# Designing a minibinder for a Dysgonomonas STAS-like domain-containing protein

Target sequence: MKISNIIKSNLAITYQQGEKVRDRIIKKLYHGKRATVDCGGLICMTTHFLYPITDLVLLYPKEYLEKHIRFTNISKSNADLLRRCIDNTLKLKESDT

Starting binder: MDFKITTEPIKNGKGFVKKVTVTADGYTVEFDVFPDGSAIIYAKSKKSKYSLQELANFNGKLNEKIILEVAKLLIKELEEIIKKLEKQ

Predicted starting complex, target first:
Amino acid sequence: MKISNIIKSNLAITYQQGEKVRDRIIKKLYHGKRATVDCGGLICMTTHFLYPITDLVLLYPKEYLEKHIRFTNISKSNADLLRRCIDNTLKLKESDT
Amino acid sequence: MDFKITTEPIKNGKGFVKKVTVTADGYTVEFDVFPDGSAIIYAKSKKSKYSLQELANFNGKLNEKIILEVAKLLIKELEEIIKKLEKQ
């Protein structure tokens, strides 16, 4: 699945755009499939866009997501941003306990 | 809706940071741009207490056209949030 096709834009900015991508990922996982998320063609990626996606770590074990979700054509800076969002979500989960 | 863009240089932390401000019809979107091509983006309304703050990567591709497109998307999203909350 290609992000730019899902959101019909090369600007991955809003929470709603991130929800559309999350919903497509959940559909793949529900059918027992692996989700390949293609970040090609994106000019911009924000934390607001990423949080609906990284919130999946609250619903699934991290190890499961690592085996079933793969990001392709992602820049190093955007991969670092993604990792930052995952870490922040996990920190918030830990502090709520 | 008429958009006004202003740019000012700001030194902050590890180097030169510029601030780009977009204003339109009671909304302000501010971009604190860092040398590595990342930015902190703030969107706020003069008519409401609600605001948005985000980290973003532009990979060195930030220009006036991209700034305007991002600002329009964030203003629309903030406007929808305010509209929903004011209908309560």

All structures and binding outcomes here are computed predictions, not experimental measurements.

## Step 1

What does Y50I do at a binder strand position that has no steady contact with the target? Predicted binding is about the same. Isoleucine makes no lasting contact either, and the starting design remains the parent.

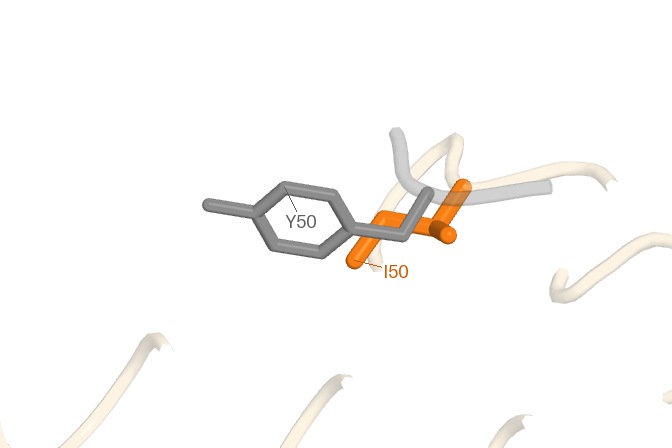
Y50I, with no target residue near enough to draw; close-ups show old side chains gray, new ones orange and target residues blue. In every panel, a dashed line is a polar contact in that particular model; the text follows the consensus of the predictions, so the two can differ.

## Step 2

The binder's L55 pairs its backbone with target T47 and rests on target L81, while its helix residue L73 covers target L11 and I13. What comes of L55D/L73I?

This design is expected to be a stronger binder and becomes the parent. D55 keeps the backbone pairing and forms a salt bridge with target R84, while I73 touches only target I13. An acid suits a neighboring arginine, but neither change can be credited alone.

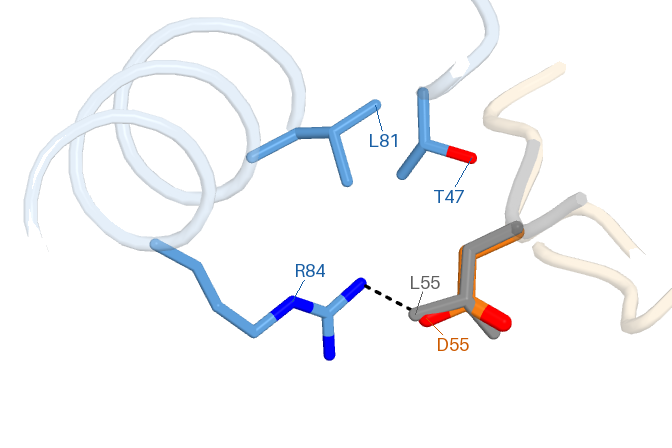
L55D with target T47, L81 and R84.

## Step 3

Binder E54 lies against target T46 and H48 and hydrogen-bonds to both. How does E54Q fare?

A stronger binder is expected, so Q54 is carried forward. It still lies against both residues but hydrogen-bonds only to T46. Since no contact is gained, a neutral amide with glutamate's reach may simply be easier to bury here than a charge.

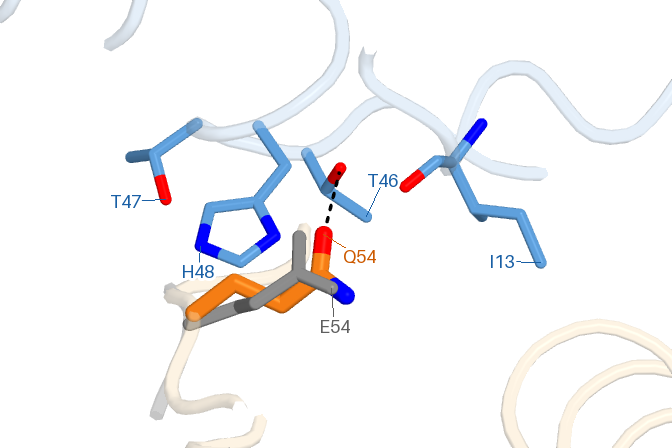
E54Q with target I13, T46, T47 and H48.

## Step 4

Binder L52, F58 and I66 touch target H48, C44 and I43 respectively, and binder E77 meets target T14 and the Y15 backbone. What follows from L52F/F58Y/I66M/E77K?

The variant is expected to be a much weaker binder, and the parent stays. It cannot be placed reliably on the target, so contacts offer no explanation. Added bulk or the reversed charge could be responsible.

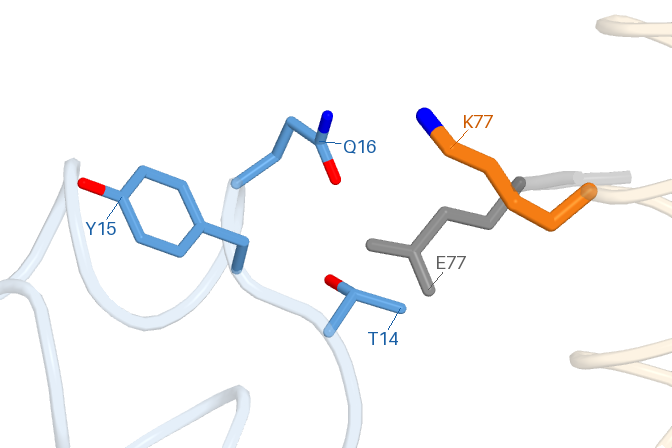
E77K with target T14, Y15 and Q16.

## Step 5

What about A56M/E69K/V70A/E77A? Binder A56 sits on target T46, E69 on target L11, V70 on target L11 and I13, and E77 on target T14 and the Y15 backbone.

Expect a far weaker binder; the changes are dropped. M56 extends to target C44 and K69 still meets L11, but both new alanines barely reach the target. Thinner packing beneath the helix is a plausible cause.

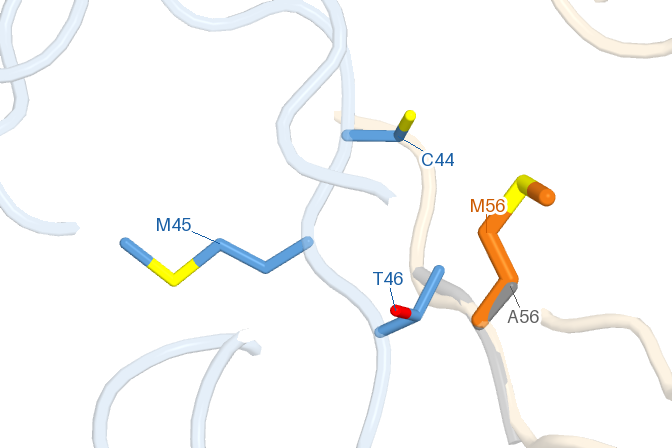
A56M with target C44, M45 and T46.

## Step 6

Binder T28 and A43 have no steady target contact, I66 touches target I43, and E77 meets target T14 and the Y15 backbone. Where does T28V/A43T/I66L/E77D lead?

It yields a new parent, expected to be a stronger binder. L66 stays on target I43, and D77 keeps T14 but loses Y15. Binder N59 gives up hydrogen bonds to target S75 and S77 and pairs its backbone with target I43. Longer strand pairing may help, though no single change is isolated.

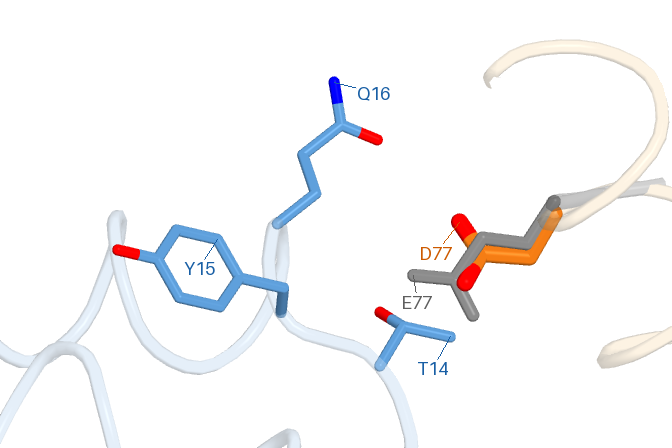
E77D with target T14, Y15 and Q16.

## Step 7

Binder Q53, D55 and N59 use their backbones to bond to target H48, T47 and I43 respectively. D55 also pairs with target R84, and binder P9 has no steady contact. What is the effect of P9E/Q53T/D55A/N59Q?

Expected binding hardly moves, and the parent is kept. The backbone bonds survive while the salt bridge disappears, suggesting that the main chain matters more here than the charge pair.

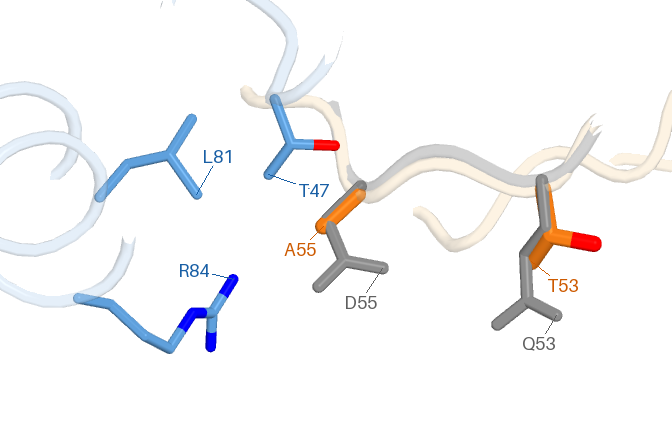
D55A and Q53T with target T47, L81 and R84.

## Step 8

How does T7S/L52I compare, given that binder T7 has no steady contact and L52 leans on target H48?

The two designs are predicted to bind similarly, so the parent stands. I52 also leans on H48, as might be expected of a similarly sized hydrophobic side chain.

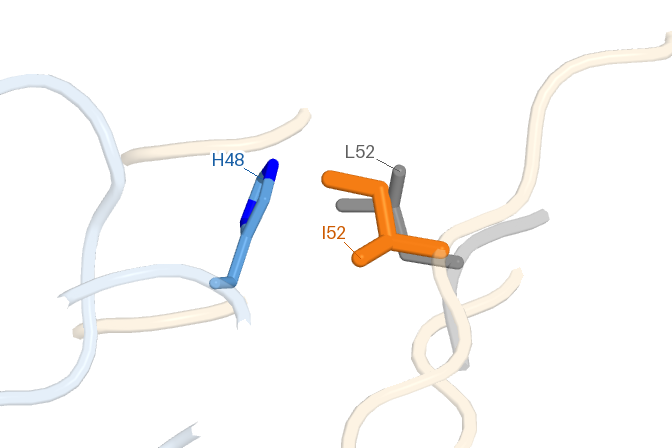
L52I with target H48.

## Step 9

Binder F58, E69, I73 and D77 contact target C44, L11, I13 and T14 respectively. What happens with F58M/E69P/I73W/D77S?

A much weaker binder is expected, and nothing carries over. M58 keeps C44, W73 spreads across target I13, T14 and Q17, and S77 hydrogen-bonds to target Q16, but P69 only grazes L11. Proline lacks a backbone NH and may disturb the helix, outweighing the added contacts.

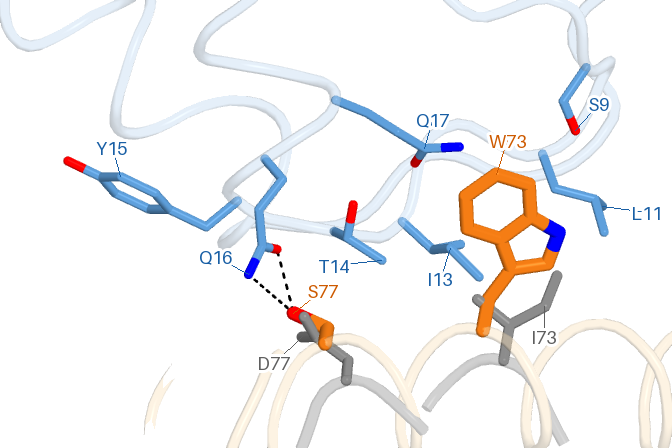
I73W and D77S with target S9, L11, I13, T14, Y15, Q16 and Q17.

## Step 10

Along the binder strand, Q53 bonds to target H48, Q54 meets target T46 and H48, D55 holds target T47 and R84, and F58 covers target C44. What results from Q53S/Q54N/D55L/F58L?

This one is expected to be a far weaker binder and is set aside. No dependable bound arrangement emerges. Shortening residue 54 or losing the ring at 58 might be the cause.

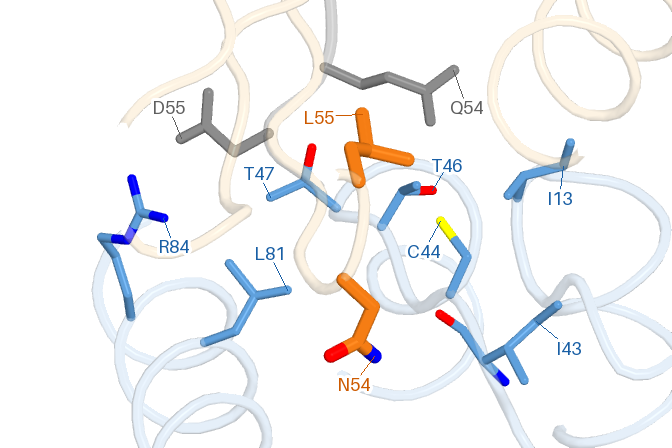
Q54N and D55L, laid onto the parent's pose, with target I13, I43, C44, T46, T47, L81 and R84.

## Step 11

How does Q53L/Q54Y/E69D/D77Y turn out? Binder Q53 bonds to target H48, Q54 meets target T46 and H48, E69 touches target L11, and D77 touches target T14.

The prediction is a much weaker binder, leaving the parent in place. Y54 still packs but loses the hydrogen bond to T46, and the shorter D69 scarcely reaches L11. These losses may outweigh a new bond from Y77 to target H48.

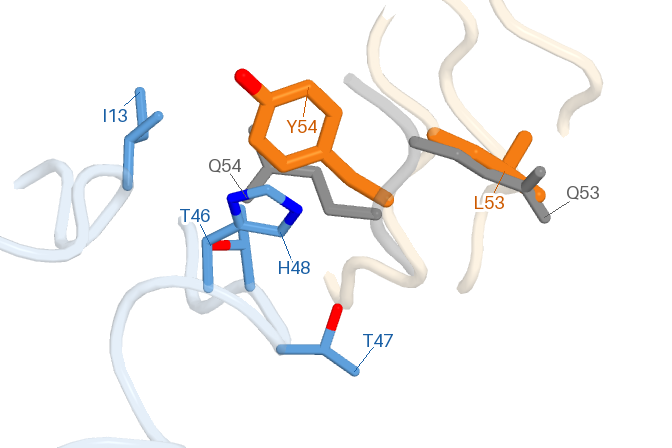
Q54Y and Q53L with target I13, T46, T47 and H48.

## Step 12

What does E64D do at a binder helix position without steady target contact? Expected binding is essentially unchanged, as is the parent. D64 keeps the charge and likewise stays off the target.

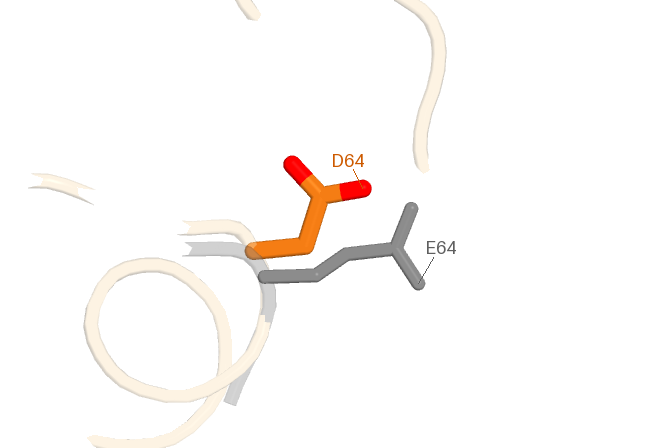
E64D, with no target residue near enough to draw.

## Step 13

Binder Y50, K61, L62 and K76 all lack steady target contact. What comes of Y50I/K61E/L62I/K76E?

The result is expected to be a stronger binder and takes over as parent. None of the new residues holds a contact, but binder Q54 gains hydrogen bonds to target H48 and the target I13 backbone. The effect may be indirect, through the fold or a more negative charge. Y50I alone made no clear difference earlier.

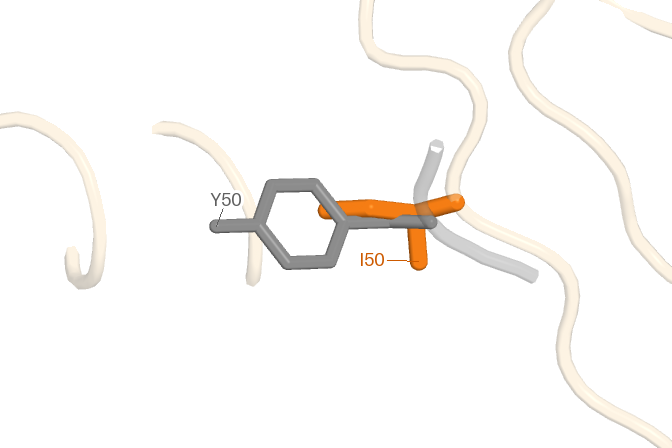
Y50I, with no target residue near enough to draw.

## Step 14

And K84E, on the binder helix, where the lysine has no steady target contact? Predicted binding stays level, and the parent is retained. E84 also stays clear of the target, so extra negative charge does not appear to help everywhere.

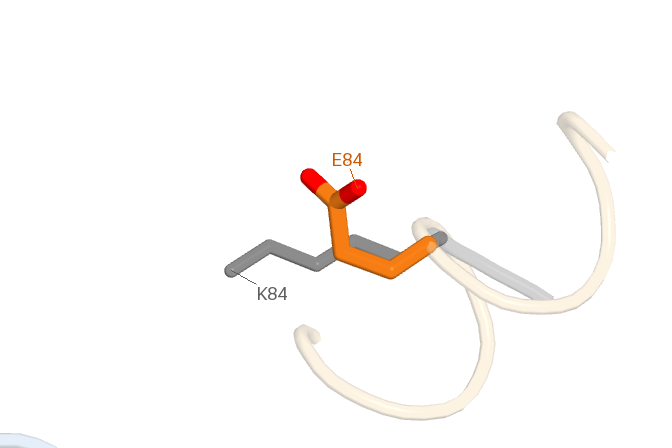
K84E, with no target residue near enough to draw.

## Step 15

Binder Q53 bonds to target H48, while F58, E69 and L74 touch target C44, L11 and I13 respectively. How does Q53D/F58L/E69T/L74I fare?

It is expected to be a far weaker binder and is discarded. L58 and I74 keep their partners, but D53 and T69 nearly lose theirs. Binder L52 also leaves target H48, and Q54 stops packing on target T46, suggesting a loosened strand.

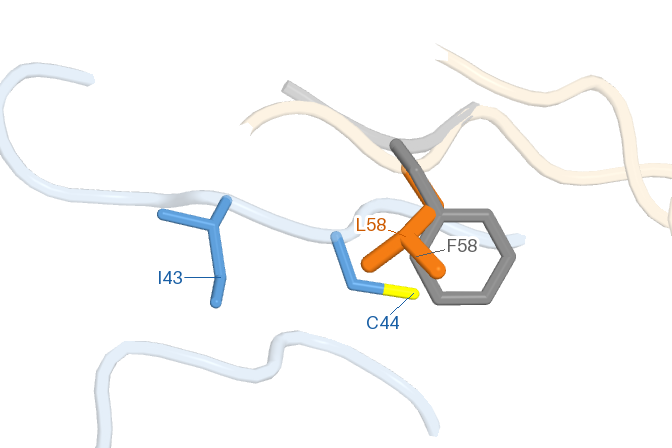
F58L with target I43 and C44.

## Step 16

Binder Q53 bonds to target H48, Q54 to target I13, T46 and H48, and N59 to target I43, while I73 rests on target I13. What follows from Q53L/Q54R/N59F/I73Y?

A much weaker binder is expected, so the parent holds. F59 keeps the backbone pairing and Y73 spans target L11, I13 and T14, but L53 loses contact. R54 abandons I13 and T46 for target T47 and Y51 while keeping H48. Arginine may be too long for glutamine's niche.

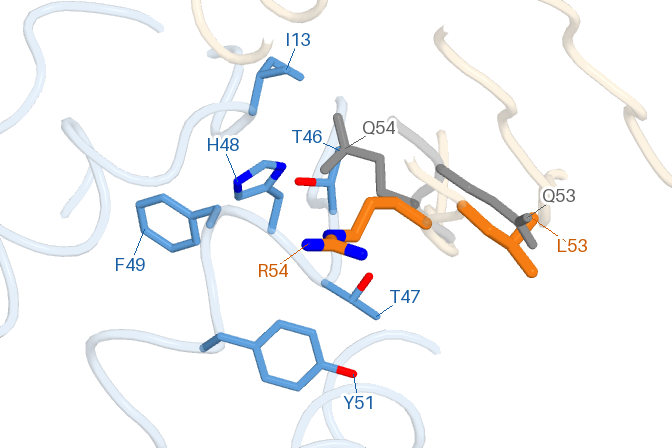
Q54R and Q53L with target I13, T46, T47, H48, F49 and Y51.

## Step 17

Binder K47 has no steady contact, D55 holds target T47 and R84, L66 touches target I43, and E69 touches target L11. What does K47E/D55Q/L66I/E69K do?

It is expected to be neither a stronger nor a weaker binder, and is not adopted. Q55 keeps the backbone pairing and trades the salt bridge for packing on target L81. I66 stays on I43, while K69 only brushes L11. The salt bridge again looks dispensable.

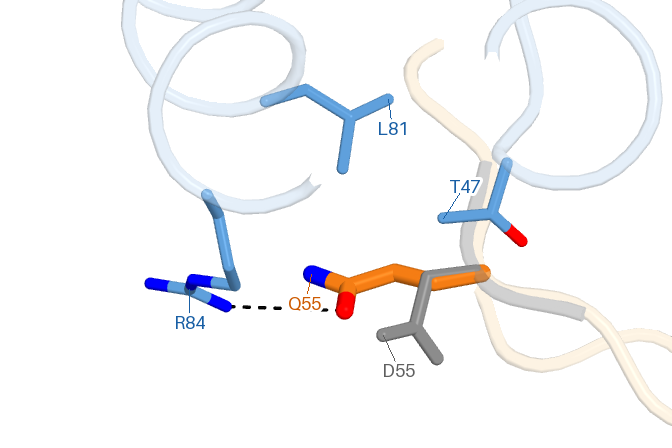
D55Q with target T47, L81 and R84.

## What this target wants

The best design comes from step 13 and is expected to be a much stronger binder than the start. It carries T28V/A43T/Y50I/E54Q/L55D/K61E/L62I/I66L/L73I/K76E/E77D.

Final binder: MDFKITTEPIKNGKGFVKKVTVTADGYVVEFDVFPDGSAIIYTKSKKSKISLQQDANFNGEINEKLILEVAKILIEDLEEIIKKLEKQ

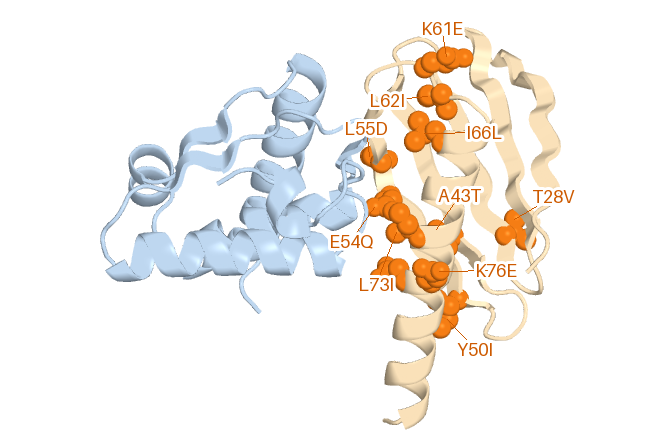
The final complex, with the target pale blue, the binder pale orange and side chains that differ from the start as orange spheres.

The predictions favor a binder strand whose residues 55, 57 and 59 pair their backbones with target T47, M45 and I43. Glutamine at binder position 54, hydrogen-bonding around target T46 and H48, is the only gain traced to a single change. Position 55 accepts aspartate, alanine or glutamine, and 52 accepts leucine or isoleucine against target H48. Binder N57, never varied, bonds to target S77 and N78. F58 on target C44 is best kept, since every variant replacing it is predicted to bind far more weakly.

On the binder helix, the predictions favor medium-sized aliphatic side chains at 66, 70, 73 and 74, covering target I43, L11 and I13. They also favor a long side chain at 69 near target L11 and an acid at 77 beside target T14.

They disfavor asparagine, tyrosine or arginine at binder position 54, large rings at 73, alanine at 70, and proline or short side chains at 69. Each of these appears only alongside other changes, so these cautions are tentative.